# A minibinder along the exposed strands of a lysozyme inhibitor domain

A lone phenylalanine stands out among the valines, threonines and isoleucines of this site on a C-type lysozyme inhibitor domain-containing protein from Phyllobacteriaceae. The starting binder was a 66-residue miniprotein. All structures and all reported effects on binding were computational predictions, not experimental measurements.

Target sequence: MTVVASATTVAIKLPGKEKPQTTKATYTCPGRKMTVTYINTSANQFAVLDLGKTTVVTVSVISGSGARYVGQQYEWWTKGKEATFTDLMQNPQKPVTCTEAK

Starting binder: IIITFIPGDKFSFNIKIKSKEDALEIRRQLKEAGEKVFNADVVVTMRKFELDGFTYYDYLVEKENN

The predicted pose of the binder on its target:
């Protein structure tokens, strides 16, 4: 019998103004679907990555093309319906390509 | 901000923030959040990093093990 893990919702109060805008997008990646939650505030843009055994709330950084988010050893990059996920410590030259689902 | 976690082994939070005082407050909040998510005591590891002239903090939240 498999124990189903329950989602837990928490609130983090950020410094400054608190008027976040939240959207979700679902991506088809090799072997799985991934739902990414984007949270935009006045000072930060976040991409919440659910990686199975861990959740990584990544933060946007400067990018010459598309949107780039970083957290821990991971990078999430998006442009249009295309996205890549990279584990910079294990496979820095092998991004996993995902496509936004409809 | 409001974040929904599906419990796993750990979670991480990253933010662009200039003030160390504000970063320490985020660490305090993440300890409380982690205790709620894991229903157990947690350890929060805070690390500063800099990119392109901006300061960021990386937090790793994990259940406390013996």
């Amino acid at each position: 019998m498999t124990v189903v893990a329950s989602a837990t919702t928490v609130a983090i109060k950020l410094p400054g103004k608190e008027k976040p805008q939240t959207t979700k997008a679902t991506y088809t990646c090799p072997g799985r679907k991934m739902t990414v939650t984007y949270i935009n505030t006045s000072a930060n843009q976040f991409a919440v990555l659910d990686l199975g055994k861990t959740t990584v709330v990544t933060v946007s950084v400067i990018s010459g093309s598309g949107a780039r988010y970083v957290g821990q050893q991971y990078e999430w990059w998006t442009k249009g319906k295309e996205a890549t996920f990279t584990d910079l410590m294990q496979n820095p030259q092998k991004p996993v390509t995902c496509t936004e689902a409809k | 901000i409001i974040i929904t976690f599906i419990p796993g082994d750990k979670f991480s939070f990253n933010i662009k923030i200039k003030s160390k005082e504000d970063a320490l407050e985020i660490r305090r909040q993440l300890k409380e959040a982690g205790e709620k998510v894991f229903n157990a005591d947690v350890v929060v590891t805070m690390r500063k990093f800099e990119l392109d002239g901006f300061t960021y903090y990386d937090y790793l939240v994990e259940k406390e093990n013996n």

The binder's first strand paired backbone to backbone with target residues 8–12, and its second with target residues 53–57. Its helix covered target T8 to P15, while its later strands reached target V59, V61 and I62. Each step mutated the current lead, initially this design, and was compared with it. Mutations always refer to the binder.

## The paired strands and their flanks

Step 1 was K10R+L30I. Binder K10, in the second strand, made a backbone hydrogen bond to target T54, and helix residue L30 lay against target I12. The ranking held level. Arginine kept that bond and added backbone pairing with target T55, while isoleucine still met I12. Both swaps preserved the side chain's character, which probably explained the tie.

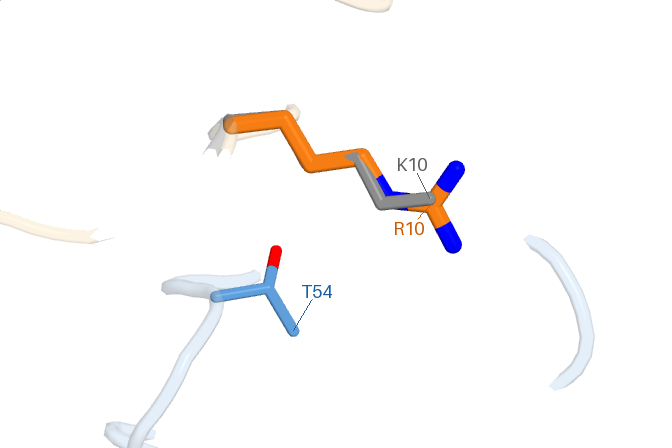
K10R beside target T54, with the old side chain in gray, the new one in orange and target residues in blue. Only one of the repeated predictions is pictured each time, with dashes for its possible hydrogen bonds; the discussion ignores those that don't recur across predictions.

In step 2, S12D+I26D, the serine had paired with target T55 and V57 and touched V56 and Q72, while the helix isoleucine rested on target L14. The variant came out far behind in the prediction, with no reliable bound arrangement. Burying a carboxylate is costly, so aspartate plausibly suited neither largely nonpolar setting, though the two effects could not be separated.

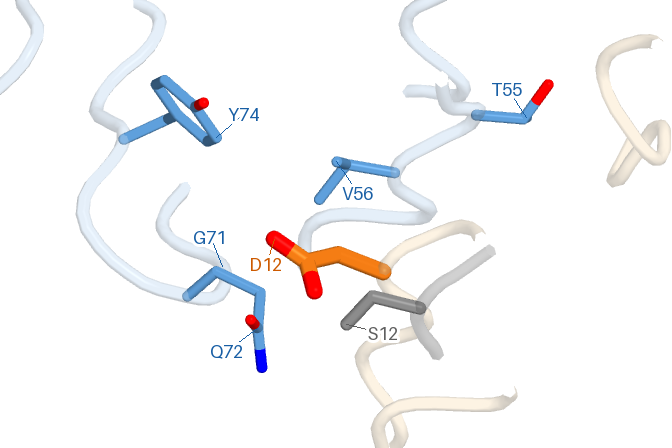
S12D, laid onto the earlier design's pose, near target T55, V56 and Q72.

Step 3 made F5H+Y56M. First-strand F5 paired with target T8 and contacted V10 and T55; fourth-strand Y56 covered target V59 and V61. This design ranked lower. Histidine kept the pairing and gained a backbone bond to T55 but lost the side-chain packing, and methionine reached only V61. Reduced nonpolar coverage was a likely cause.

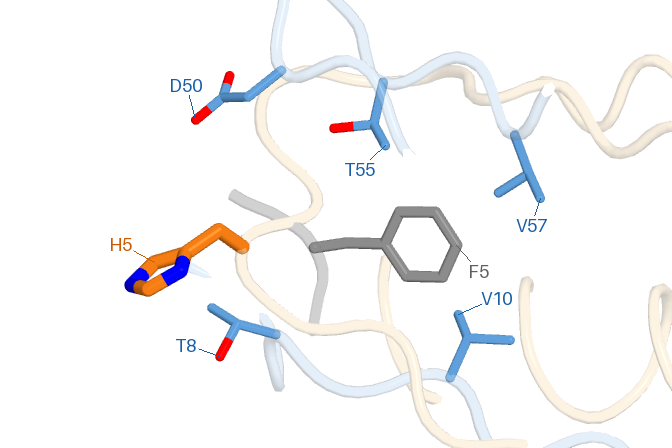
F5H among target T8, V10, T55 and V57.

I6P+N14V followed in step 4. Loop residue I6 only grazed the target, whereas second-strand N14 hydrogen-bonded to the backbone of target V57 and touched V59 and G71. The prediction hardly moved. Proline stayed peripheral, and valine preserved the strand pairing and packing without asparagine's extra bond, suggesting that this bond was dispensable.

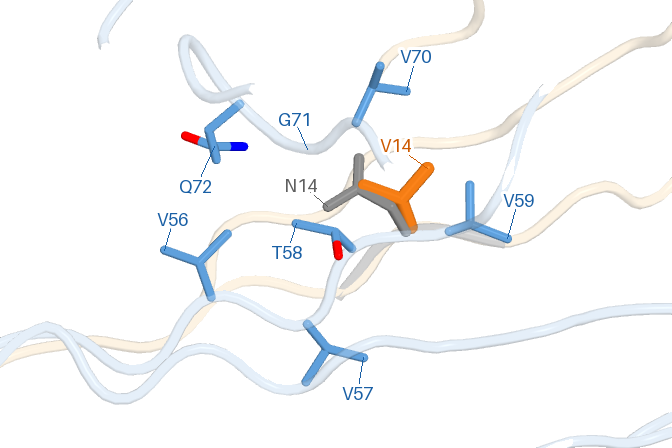
N14V beside target V57, V59 and G71.

Step 5, P7Y+N14W, replaced the same asparagine along with a loop proline that touched target S6. It ranked much lower. Tyrosine met target A5 and K53, and tryptophan extended to target V70 and Q72, while binder F49 lost V70 and F5 lost V10. The bulky rings may have displaced useful packing, but neither was tested alone.

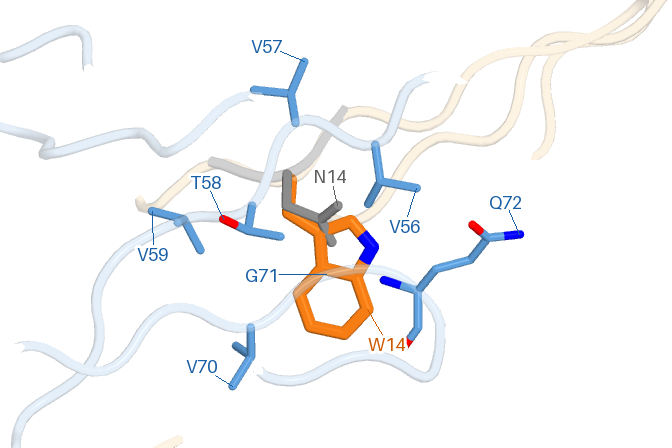
N14W with target V59, V70, G71 and Q72.

For step 6, F13I+L60I, the second-strand phenylalanine had contacted target F46 and V57, and the fourth-strand leucine had scarcely reached target Q72. The variant tied with the current lead. Binder I13 retained V57 but not F46, and I60 settled against Q72. Contact between the two aromatic rings appeared unnecessary, unless the other mutation compensated.

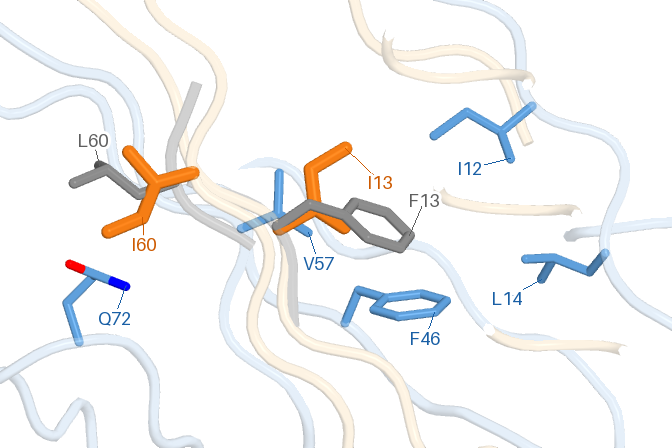
F13I and L60I with target F46, V57 and Q72.

## The first strand and the loop behind it

Step 7 introduced I1P+I6T. Binder I1 paired with target I12 and touched L14, P20, I39 and F46; I6 lay at the margin near target A7, D50 and T55. The variant came out ahead in the prediction and became the current lead.

The pose shifted, with the first strand sliding two residues along the target. Binder P1 now paired with target L14 and touched T41, I3 paired with I12, and F5 with V10. Binder T6 contacted target T8 and hydrogen-bonded to its backbone. The new register may have seated the strand's nonpolar side chains better, although neither mutation could be credited alone. Proline's usual drawback in a strand, its missing amide hydrogen, matters little at the start of a chain.

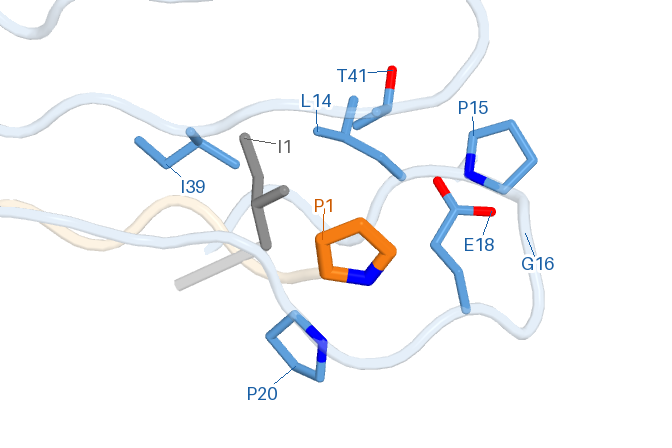
I1P near target L14, P20, I39 and T41.

## The second strand's ends and the outer contacts

Step 8 tried K16L+K36M. Binder K16, ending the second strand, bonded to the backbone of target A43 and through its own backbone to N44; helix residue K36 touched target A5. The ranking was essentially unchanged. Leucine kept only the N44 bond, and methionine made little contact, so neither lysine side chain seemed important.

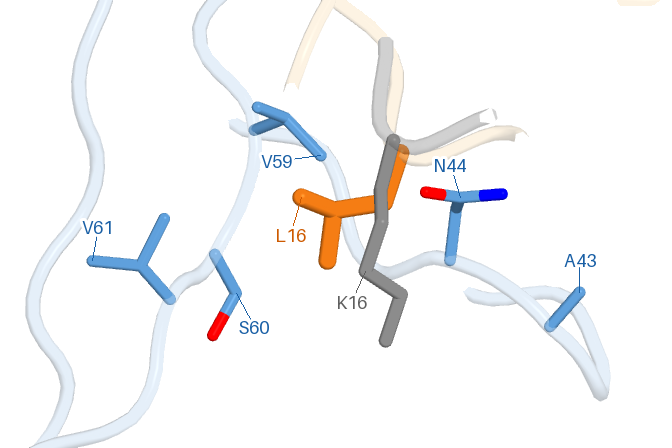
K16L beside target A43 and N44.

In step 9, K16W+V37Q, that lysine was changed together with a helix valine lying across target T8, T9 and V10. This too finished level. Tryptophan contacted target N44 and V59 and bonded to the backbone of S60, while glutamine largely withdrew from the target. A gain and a loss may have cancelled, or both may have been minor.

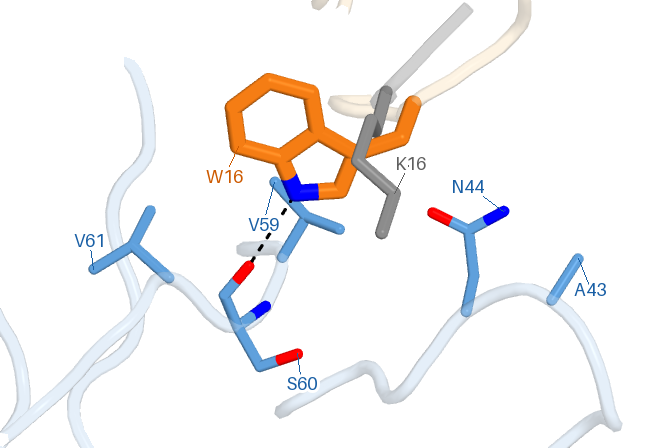
K16W with target N44, V59 and S60.

Step 10 combined D9E+Y59W. Loop residue D9 paired with and lay against target K53, and fourth-strand Y59 just brushed target Q72. The design ranked neither higher nor lower. The contacts were unchanged, consistent with a backbone-mediated interaction at position 9 and little interface role at 59.

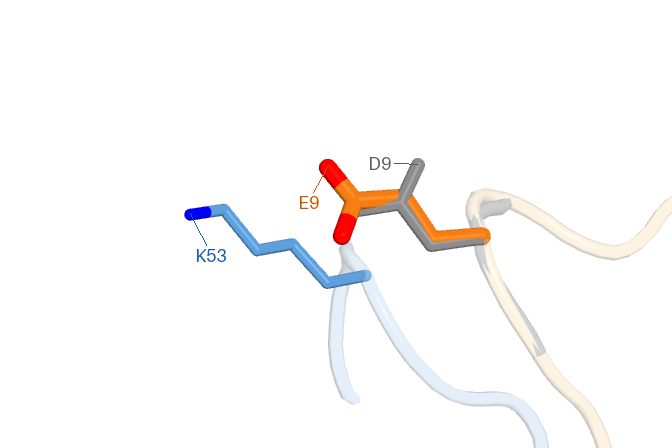
D9E next to target K53.

F11T+K16Q made up step 11. Second-strand F11 rested on target V10 and T55, and K16 had its bonds to target A43 and N44. No clear difference emerged. Threonine gave up most of the ring's contact, and glutamine retained the backbone bond to N44. That bond needed no particular side chain, which fitted all three replacements at position 16.

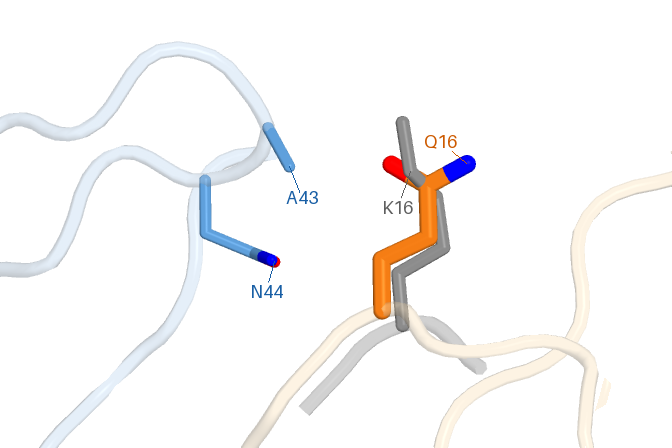
Target A43 and N44 beside K16Q.

Step 12 was L30I+Y56V. In this lead, binder L30 touched target V3, and Y56 still covered target V59 and V61. The variant kept pace in the prediction. Isoleucine met target I12, while valine only skimmed V59. Losing the tyrosine's coverage was thus tolerable here, pointing tentatively to F5H as the problem in step 3, although the pose had since changed.

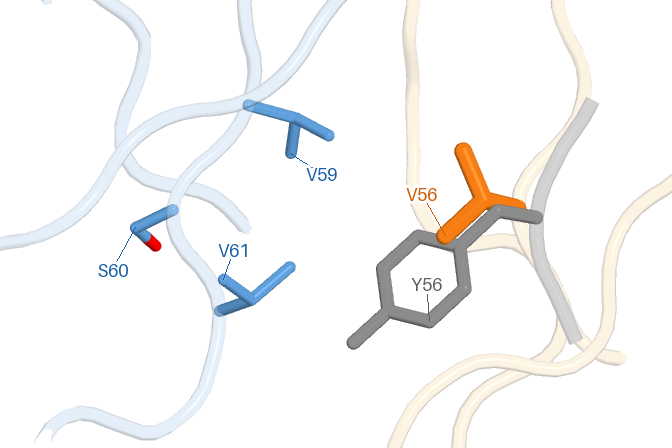
Y56V near target V59 and V61.

## The nonpolar patch around target L14 and F46

Step 13 applied I2L+F11W. First-strand I2 lay against target A11 and K13, and F11 against target V10 and T55. The ranking stayed about where it was. Both replacements kept the same partners. With threonine also tolerated, position 11 appeared fairly indifferent to size.

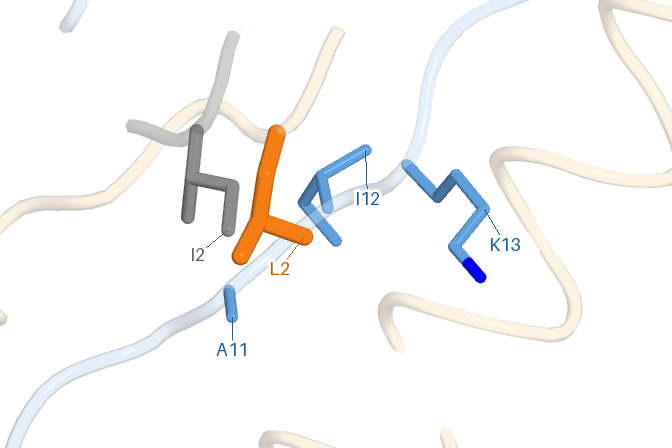
I2L alongside target A11 and K13.

In step 14, F5M+Y59K, binder F5 had paired with target V10 and nestled among V10, T55 and V57, while Y59 hardly met target Q72. The variant fell far behind, and the model could not place it with confidence. Both replacements of F5 had now accompanied losses, suggesting a need for its large nonpolar ring. However, lysine at 59 might instead have disturbed the binder's own fold.

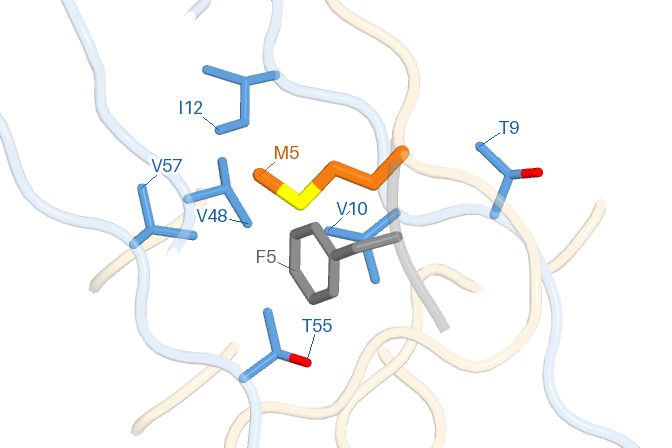
F5M among target V10, I12, V48, T55 and V57.

Step 15 tested I15E+D52N. Second-strand I15 contacted target M1 and F46, and loop residue D52 touched target I62. It ranked alongside the current lead. Glutamate still met F46, and asparagine still met I62. Possibly glutamate's methylenes supplied the packing while its charge remained exposed.

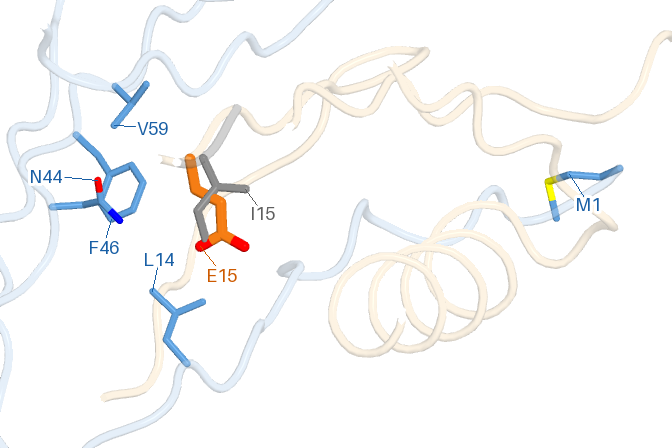
I15E near target M1, L14 and F46.

I3V+I26V was step 16. Binder I3 paired with target I12 and contacted L14, I39, F46 and V57; I26 in the helix touched target M1. This variant ranked higher and took over as the current lead.

Binder V3 kept the pairing and the contacts with L14 and I39, but no longer reached F46 or V57, and V26 only grazed target L14. Binder P1 gained target G16, E18 and P20, though it had also done so in several tied variants. The contacts therefore did not explain the improvement.

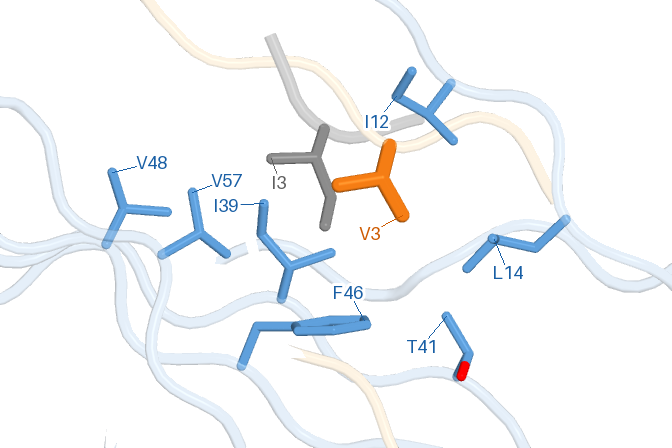
I3V among target I12, L14, I39, F46 and V57.

Step 17 brought P1M+V3L. Binder P1 paired with target L14 and touched L14, G16, E18, P20 and T41, while V3 sat against target L14 and I39. The prediction showed a draw. Methionine added backbone pairing with G16, and leucine exchanged I39 for F46. Proline was apparently not required to hold the shifted register.

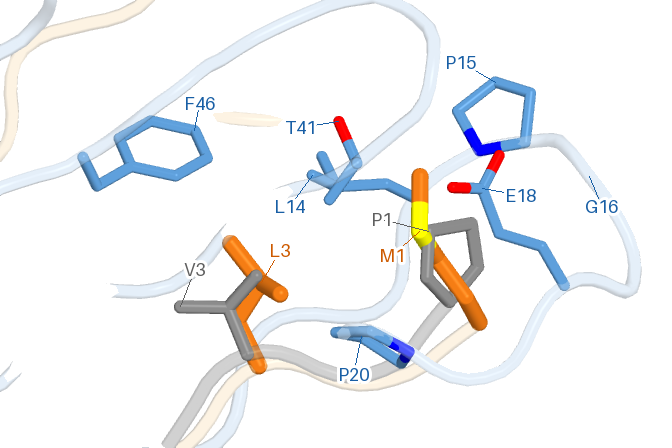
P1M and V3L with target L14, G16, P20, T41 and F46.

In step 18, T4R+V26L, first-strand T4 had touched target A11, and V26 had been at the fringe of target L14. The ranking again stood still. Arginine kept the A11 contact, probably with its charge toward solvent, and leucine only brushed target I12. The tie suggested that position 26 did not specifically need valine.

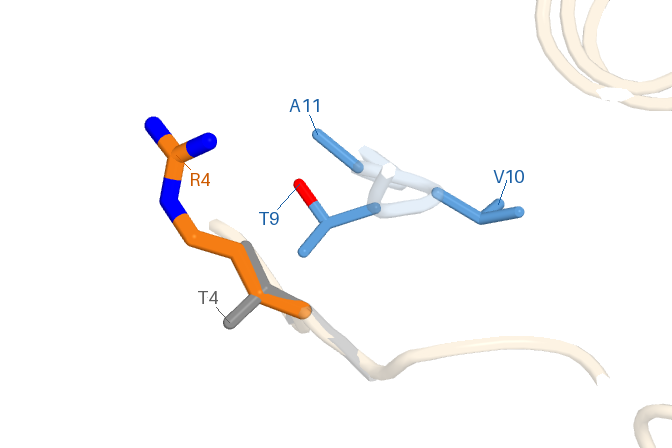
T4R beside target T9, V10 and A11.

Step 19 paired V3L+K10Y. Binder V3 contacted target L14 and I39, and K10 paired with target K53 and T55 while resting on T54. The design came out even with the current lead. Leucine added F46, and tyrosine kept T54 and T55 but lost the K53 pairing. As in step 17, reaching F46 brought no evident advantage.

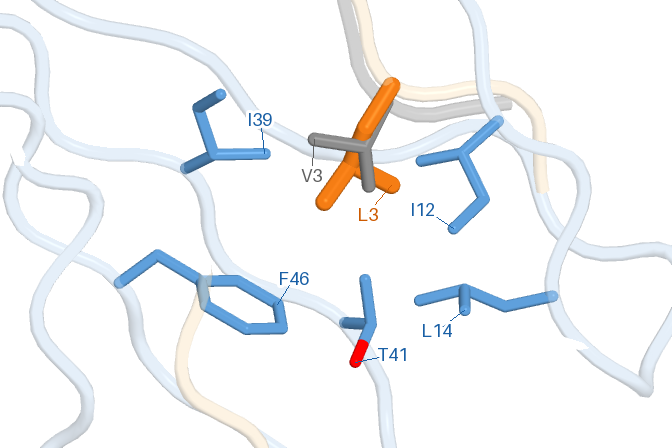
V3L with target L14, I39 and F46.

## The whole interface

The best design came from step 16 and carried I1P+I3V+I6T+I26V. It ranked far higher than the start, with a confidently predicted interface.

Final binder: PIVTFTPGDKFSFNIKIKSKEDALEVRRQLKEAGEKVFNADVVVTMRKFELDGFTYYDYLVEKENN

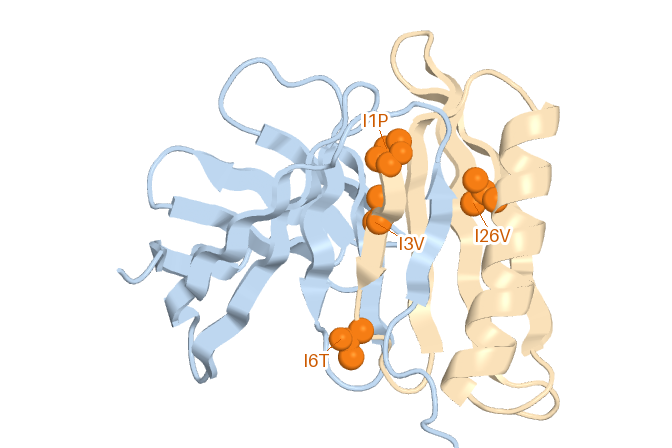
The final complex, with the target in pale blue, the binder in pale orange and the side chains that differed from the start as orange spheres.

The predictions favored a binder that paired with two target strands at once. Binder positions 1, 3 and 5 bonded to the backbones of target L14, I12 and V10, while positions 9, 10, 12 and 14 ran along target K53, T55 and V57. Nonpolar side chains accompanied this pairing: proline or methionine at 1, valine or leucine at 3, and phenylalanine at 5 against target V10, V48 and V57. Serine at 12, phenylalanine or isoleucine at 13, asparagine or valine at 14, and an aliphatic residue at 26 also suited the models. Positions 4, 10, 11 and 16 accepted varied chemistry.

The changes to avoid, each seen only as a pair, were aspartates at 12 and 26, large rings at 7 and 14, and replacement of F5 alongside Y56M or Y59K. Overall, the predictions favored well-registered strands with fitting nonpolar side chains, and extra bulk or contact alone earned no reward.